# Nanobody design against Calorimonas adulescens exo-alpha-sialidase

The target is exo-alpha-sialidase from Calorimonas adulescens, possibly a single domain of it: MEERPGQLWSDVKGNINQVYSRVLTGIGFANDKIGFLCFRYESADFTPAICRTQDGWITWKKVSITLPSKFDGYGITPLSPAFDGLHDTLPLLLYREDGTNFIIYLTSNDYGKTWTYDETSQSS

Starting nanobody, numbered sequentially along the chain: QVQLQESGGGLVQAGGSLRLSCAASEHTGNTIALGWFRQAPGKEREFVAAIAVFIGRTYYADSVKGRFTISRDNAKRTQYLQMSSLKPEDTAVYYCAANELPLSIISAEDYNYWGQGTQVTVSS

In silico complex, binder last:
Amino acid sequence: MEERPGQLWSDVKGNINQVYSRVLTGIGFANDKIGFLCFRYESADFTPAICRTQDGWITWKKVSITLPSKFDGYGITPLSPAFDGLHDTLPLLLYREDGTNFIIYLTSNDYGKTWTYDETSQSS
Amino acid sequence: QVQLQESGGGLVQAGGSLRLSCAASEHTGNTIALGWFRQAPGKEREFVAAIAVFIGRTYYADSVKGRFTISRDNAKRTQYLQMSSLKPEDTAVYYCAANELPLSIISAEDYNYWGQGTQVTVSS
């Protein structure tokens, strides 16, 4: 005898995952409260997720990124962000079907709420 | 796909102890949180306890803090809820759950895999 509220919850959330295999590709900690989980989806639509918590891993919010148009057409795999208090970085693996792949770095100065691409911040 | 099965429920006198088990059908590679919820007759399902898998941190509802302990054994793909100092108000169907989406770990609607439930009855 059971009439549970939300009996269809897993169906709705499961349906969001039905076509796409989700893969954890990054994890990072700024402190005890702020952290990241990064995912790619195995999908033709290439909908990676960069998820941020600020309440100690209880709740999560997706963070959006915008890249210069020269990176249009690449799949994106977000990796593990690193926080050093001055130069927070988020590596992104960019890839195409022809085998081209390379890493770019985004930076943040607001504890990962926003991430920006700066050509002067790449590898050196 | 994770399938979950609870065991260990039953009838126990107030002040007693009981350990619930939840076995997973496969490895928890994409699992972000493992949780326990309970539902008493005529009430909404409520959060009891959870483990944030990647950091090993545990969380408890205020009503059970200090009396219940959540743990896991990765080799057996099993999580446990050790319940002590049981009260009649702990009487409920207990459900284990797994969350593969970076949403809230204390909200039942954000868990996408559920066990069938096991009855715990605490007599006065």
């Amino acid at each position: 005898m059971e009439e549970r509220p939300g009996q269809l919850w897993s169906d709705v959330k499961g349906n969001i995952n039905q076509v796409y295999s989700r893969v954890l590709t990054g994890i990072g900690f700024a402190n005890d409260k702020i952290g990241f989980l990064c995912f790619r989806y195995e999908s033709a639509d290439f909908t990676p997720a960069i998820c941020r918590t600020q309440d100690g891993w209880i709740t999560w919010k997706k963070v959006s990124i915008t890249l210069p148009s020269k990176f249009d057409g690449y799949g994106i795999t977000p990796l593990s962000p690193a926080f050093d208090g001055l130069h927070d970085t988020l590596p992104l693996l960019l890839y195409r079907e022809d085998g081209t792949n390379f890493i770019i770095y985004l930076t943040s100065n607001d504890y990962g709420k926003t991430w920006t691409y700066d050509e002067t911040s790449q590898s050196s | 796909q994770v399938q979950l099965q609870e065991s260990g429920g039953g009838l126990v006198q107030a002040g007693g102890s009981l350990r619930l088990s939840c076995a997973a059908s496969e490895h928890t590679g994409n699992t972000i949180a493992l949780g326990w919820f309970r539902q008493a007759p005529g009430k909404e399902r409520e959060f009891v306890a959870a483990i944030a898998v990647f950091i090993g941190r545990t969380y408890y509802a205020d009503s059970v803090k200090g009396r219940f302990t959540i743990s896991r054994d990765n080799a057996k793909r099993t999580q446990y809820l050790q319940m002590s100092s049981l009260k009649p108000e702990d009487t409920a169907v207990y459900y284990c759950a797994a969350n593969e989406l970076p949403l809230s770990i204390i909200s039942a609607e954000d868990y996408n895999y559920w066990g069938q439930g096991t009855q715990v009855t605490v007599s006065s």

All structures and effects on binding described here are computed predictions, not measurements.

## CDR3 and the patch around target F39

The first mutant changes E to W at position 100, in CDR3, where the glutamate only grazes target R22. Compared with the starting design, which is the initial reference, the modelled interface deteriorates. No reliable pose emerges, so there are no new contacts to interpret. The bulky indole may be hard to accommodate among its present neighbours.

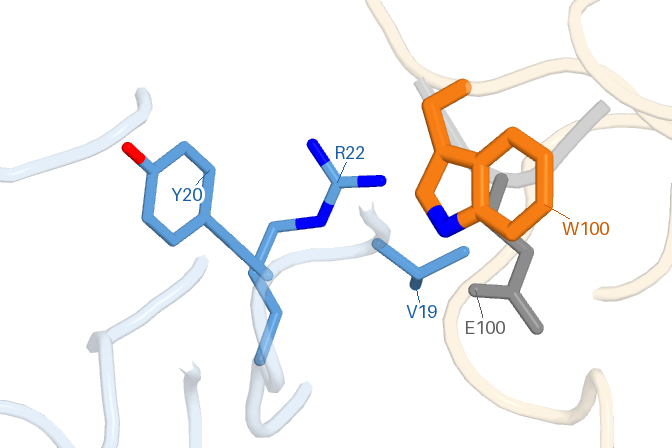
E to W at position 100 near target V19, Y20 and R22, with the old side chain in gray, the new one in orange and target residues in blue. Each close-up shows one of several predicted models, with close polar atoms joined by dashes; some don't hold up in repeat predictions, and the text doesn't count them.

The next mutation is I to L at position 106, a CDR3 residue in faint contact with target I58. The modelled interface holds about level, and the reference stays. Leucine packs against I58, but the pose shifts and binder I32 loses its packing on target F39, so gain and loss may cancel.

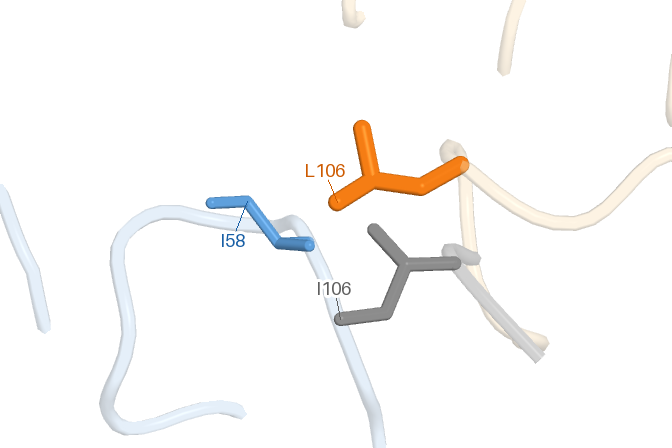
I to L at position 106, beside target I58.

One mutant pairs I to S at position 55 with P to L at position 102. In CDR2, I55 rests on target F29 and W57, while P102 in CDR3 sits against target F39, C51 and W60. The modelled interface deteriorates sharply, and the binder has no dependable placement. Serine removes nonpolar surface from an aromatic patch, and leucine replaces a compact, rigid ring with a longer side chain. Either could be responsible.

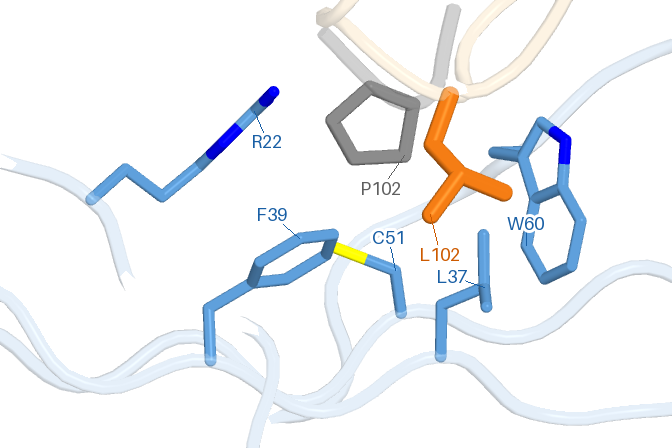
P to L at position 102, laid onto the earlier design's pose, with target R22, L37, F39, C51 and W60.

I to A at position 32 comes together with S to P at position 104. CDR1 residue I32 packs on target L37 and F39, and CDR3 residue S104 brushes target I58 and T59. A large deterioration of the modelled interface follows, again without a trustworthy pose. Alanine may leave a hydrophobic gap, or proline may distort the loop next to binder I105, which hydrogen-bonds to the target backbone.

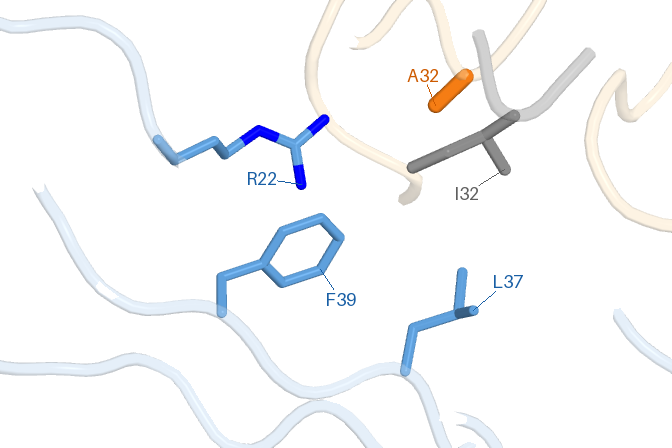
I to A at position 32, with target R22, L37 and F39.

## CDR2 and the base of CDR3

Y to L at position 59 replaces a CDR2 tyrosine that hydrogen-bonds to the backbone of target G56 and packs on target I58. The modelled interface is essentially unchanged, and the mutation is not kept. Leucine retains the I58 packing. In the shifted pose, binder R57 takes up a hydrogen bond to the G56 backbone, while binder I32 loses target F39. The tyrosine's hydrogen bond appears dispensable.

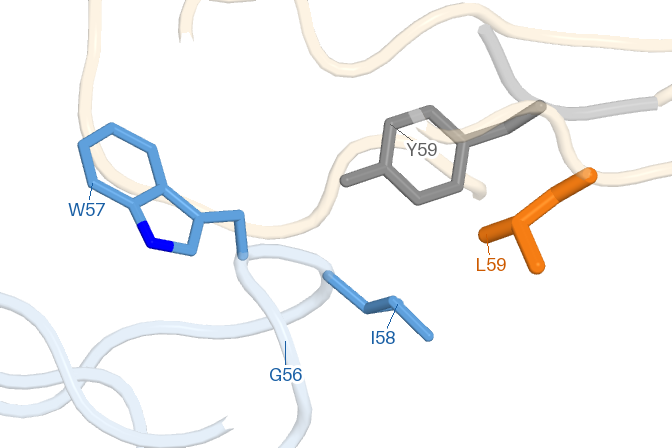
Y to L at position 59, with target G56, W57 and I58.

Another mutant combines I to F at position 55 with P to R at position 102. The original residues pack on target F29 and W57, and on target F39, C51 and W60, respectively. Here the modelled interface deteriorates severely, with no credible pose. A long, charged arginine seems poorly suited to the proline's nonpolar site, though phenylalanine could also crowd its aromatic neighbours.

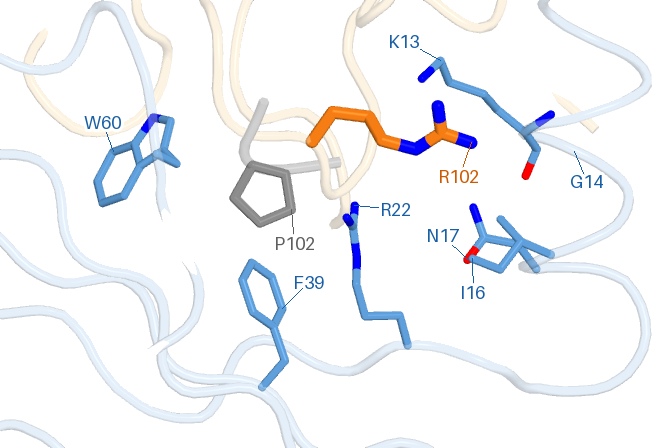
P to R at position 102, laid onto the earlier design's pose, with target residues including K13, R22, F39 and W60.

N to Q at position 99 lengthens a side chain near the start of CDR3 that has no stable contact with the target. The modelled interface improves, and this mutant becomes the reference. Glutamine makes no stable contact either, and binder I32 loses its packing on target F39 as the pose shifts. The contacts do not explain the gain, which may come from a change in how the loop sits.

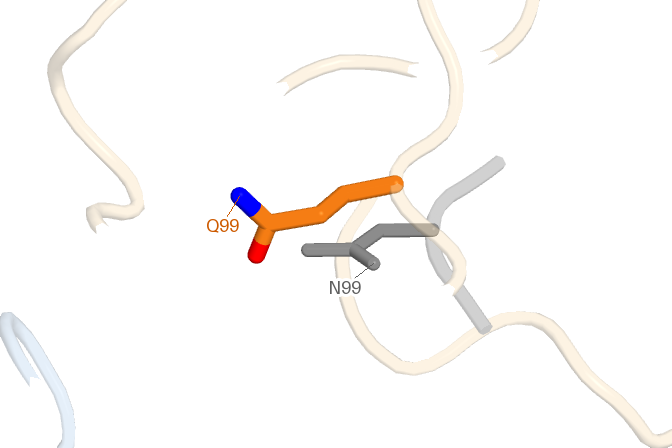
N to Q at position 99, with no target residue close enough to be drawn.

F to A at position 54 removes a CDR2 ring that lies against target L24, I27, L37 and W57. Against the new reference, the modelled interface deteriorates. The pose moves, and alanine only just reaches I27. A methyl group is probably too small to cover this broad hydrophobic surface.

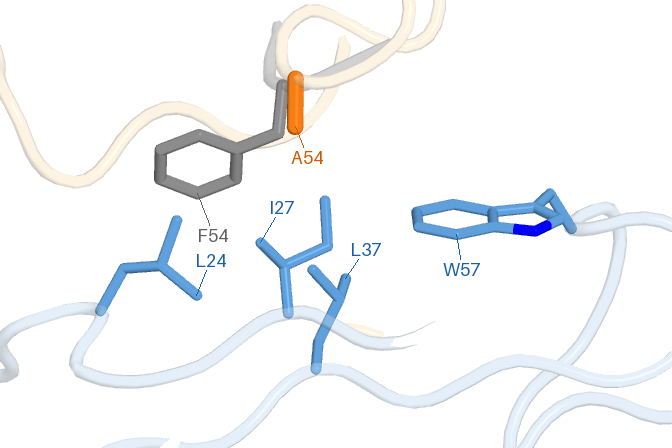
F to A at position 54, with target L24, I27, L37 and W57.

## Around target I58 and W60

I to L at position 106 returns, this time on the reference carrying Q99, where the isoleucine already packs on target I58. The modelled interface improves, so L106 joins Q99 in the reference. Leucine packs on the same residue in a shifted pose. Its different branching may suit this arrangement, although the contacts show no clear cause. The same mutation was neutral in the starting design, so its effect seems to depend on the background.

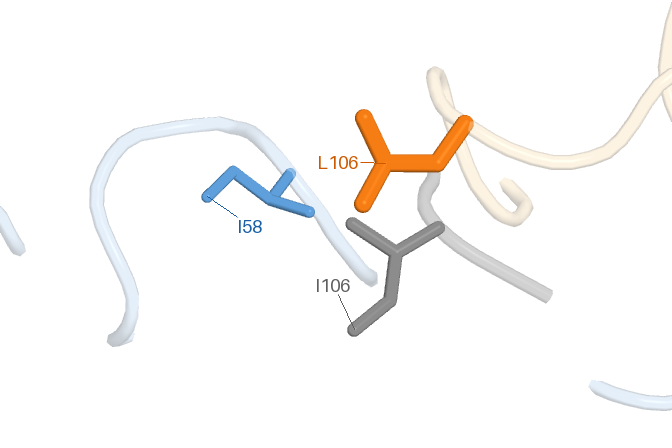
I to L at position 106, next to target I58.

With Y to D at position 59, a short acidic side chain replaces the tyrosine that bonds to the target G56 backbone and rests on target I58. There is little change in the modelled interface, and the reference keeps its tyrosine. Aspartate still contacts I58 but lacks the hydrogen bond. As the pose shifts, binder N30 gains a backbone hydrogen bond to target R22, binder I32 regains target F39, and binder A50 meets target W57. Binder F54, meanwhile, loses target L37 and W57. Since both leucine and aspartate are tolerated, position 59 appears permissive, perhaps because neighbouring contacts rearrange to compensate.

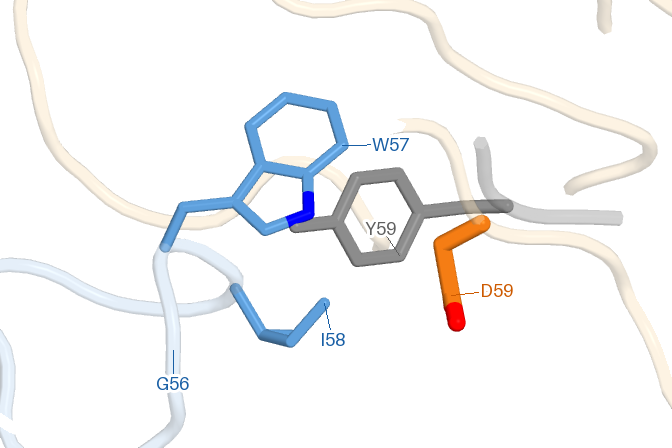
Y to D at position 59, with target G56, W57 and I58.

E to D at position 100 is combined with P to V at position 102. In this reference, E100 lightly touches target F39, and P102 packs on target W9, F39, C51 and W60. The modelled interface deteriorates markedly. D100 gains a backbone hydrogen bond to target R22, while V102 keeps F39, C51 and W60 and exchanges W9 for L37. These contacts hardly account for so large a loss. Proline's restraint on the loop may matter, but the aspartate cannot be ruled out.

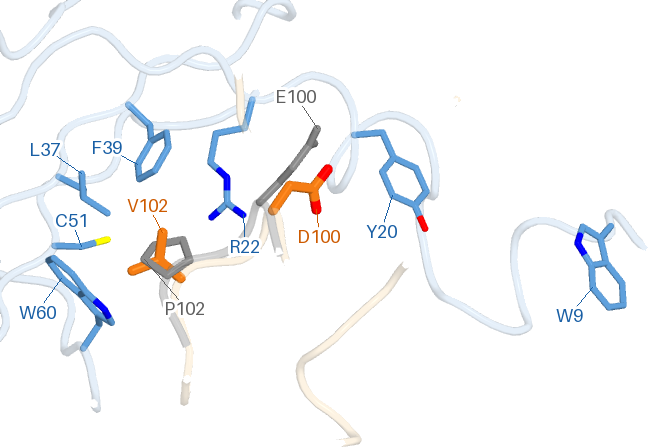
P to V at position 102 and E to D at position 100, with target residues including W9, R22, L37, F39, C51 and W60.

I to T at position 105 alters a CDR3 residue that both packs on target I58 and forms a backbone-to-backbone hydrogen bond with it. The result is a deterioration of the modelled interface. Threonine preserves both interactions in a shifted pose and adds a hydrogen bond to the backbone of target W57. That bond probably fails to repay the smaller nonpolar surface and the cost of taking a hydroxyl out of water.

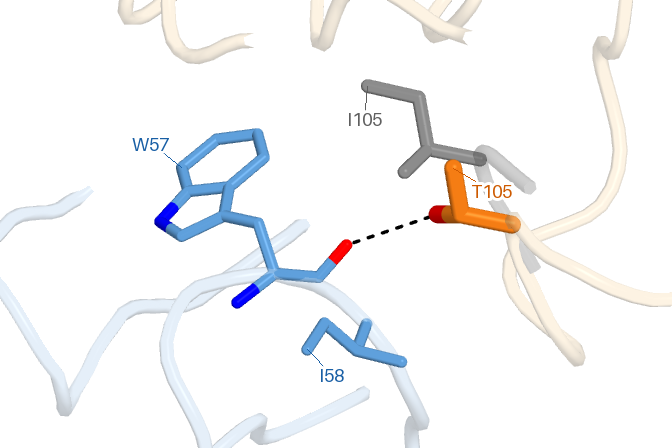
I to T at position 105, with target W57 and I58.

## CDR3 beside target V19 and R22

A further mutant makes E to W at position 100 and L to A at position 103. The glutamate is in marginal contact with target F39, and the leucine packs on target V12 and K13. The modelled interface improves, and both mutations enter the reference alongside Q99 and L106.

The pose shifts, with W100 packing on target V19 and making a backbone hydrogen bond to target R22. A103 only skims target I58, T59 and W60. Elsewhere, binder Q1 packs on and hydrogen-bonds to target Y20, and binder N30 gains a backbone hydrogen bond to R22. Tryptophan alone was unfavourable in the starting design, so the smaller residue at 103 may let the loop settle around it. However, Q99 and L106 are now present too, and A103 is never tested alone, so neither mutation can take sole credit.

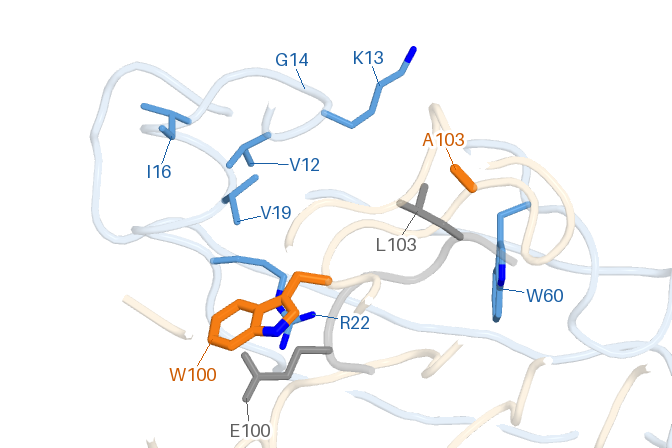
L to A at position 103 and E to W at position 100, with target residues including V12, K13, V19, R22 and W60.

L to Y at position 101 changes the neighbouring CDR3 residue, which nestles against target Q18, V19 and R22. With this mutation the modelled interface deteriorates. Tyrosine makes only glancing contact with target I16 and R22. The pose shifts, breaking the hydrogen bonds from binder Q1 to target Y20 and from binder N30 to R22. The long, flat ring probably cannot fit where leucine does.

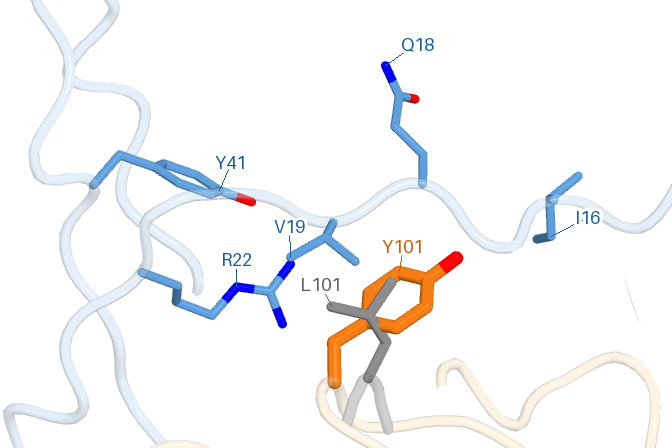
L to Y at position 101, with target I16, Q18, V19, R22 and Y41.

## Target W57 and the far end of CDR3

A to V at position 52 enlarges a CDR2 residue that packs on target W57. The modelled interface deteriorates steeply. Valine still packs on W57, so the contacts alone give no explanation. A plausible cause is that the space beside the indole is too tight for a branched side chain.

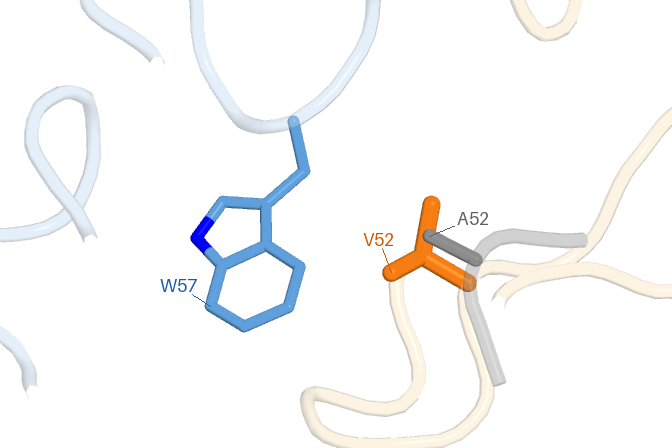
A to V at position 52, against target W57.

A to I at position 108 is paired with N to L at position 112, both in CDR3. A108 has no lasting target contact in this reference, whereas N112 hydrogen-bonds to the backbone of target K13 and packs on target V19. The modelled interface deteriorates greatly. I108 finds no stable partner, and L112 loses the hydrogen bond and scarcely reaches V19. The shifted pose also removes the packing of binder Q1 on target Y20, binder F54 on target W57 and binder Y113 on target V19. Losing the asparagine's polar anchor is a likely contributor, but isoleucine could also disturb the loop.

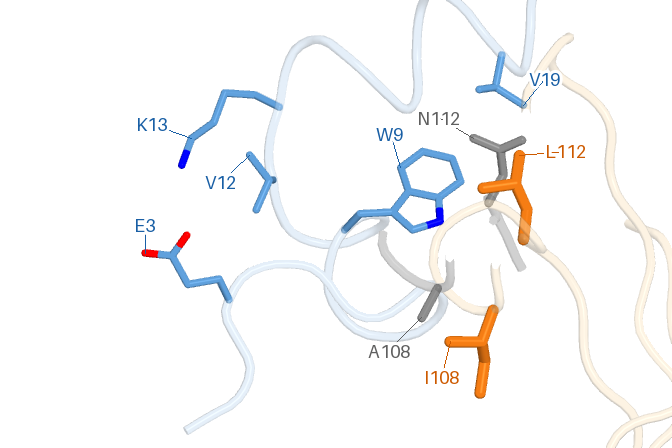
N to L at position 112 and A to I at position 108, with target E3, W9, V12, K13 and V19.

I to V at position 55 shortens the CDR2 side chain lying on target F29 and W57. The modelled interface stays much the same, and the reference is retained. Valine keeps both contacts, while binder N112 gains a backbone-to-backbone hydrogen bond with target K13 and binder Y113 gains packing on target V12. A slightly smaller branched hydrophobe seems sufficient here.

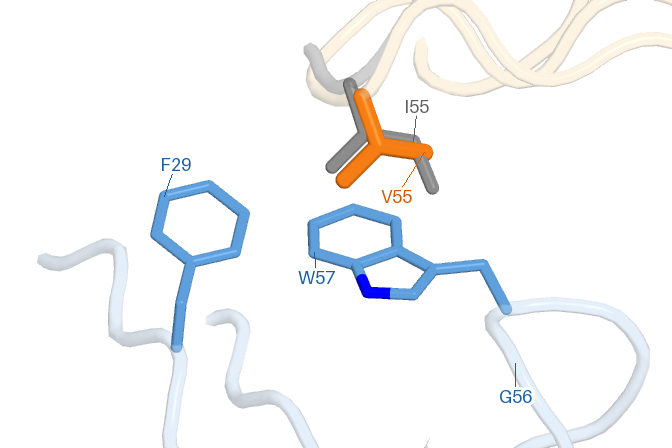
I to V at position 55, with target F29, G56 and W57.

## The whole interface

The best design carries N to Q at position 99, E to W at position 100, L to A at position 103 and I to L at position 106. Its modelled interface is confidently predicted and greatly improved over the start.

Final sequence: QVQLQESGGGLVQAGGSLRLSCAASEHTGNTIALGWFRQAPGKEREFVAAIAVFIGRTYYADSVKGRFTISRDNAKRTQYLQMSSLKPEDTAVYYCAAQWLPASILSAEDYNYWGQGTQVTVSS

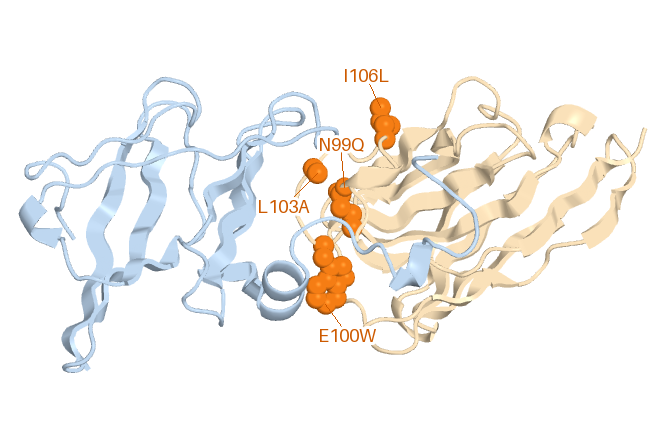
The final complex, with the target in pale blue, the binder in pale orange and side chains that differ from the start as orange spheres.

The predictions favor close-fitting nonpolar side chains on the target's hydrophobic strands and the loop holding W57 and I58. In CDR2, that means a large ring at binder position 54 across target L24, I27, L37 and W57, a small alanine at 52, and isoleucine or valine at 55. Position 59 is more forgiving. In CDR3, I105 and L106 cover target I58, while P102 sits against target F39, C51 and W60. Every mutant replacing that proline fares much worse in the predictions, although each carries a second mutation.

Around target V19 and R22, the predictions favor leucine at binder position 101 and tryptophan at 100, the latter only in the company of Q99, A103 and L106. Binder N112, N30 and Q1 supply hydrogen bonds to target K13, R22 and Y20, respectively. The predictions argue against adding bulk at 52 or 101, trimming 54 to alanine, or trading hydrophobic surface at 105 for a hydrogen bond. They also suggest retesting CDR3 mutations once neighbouring residues have changed.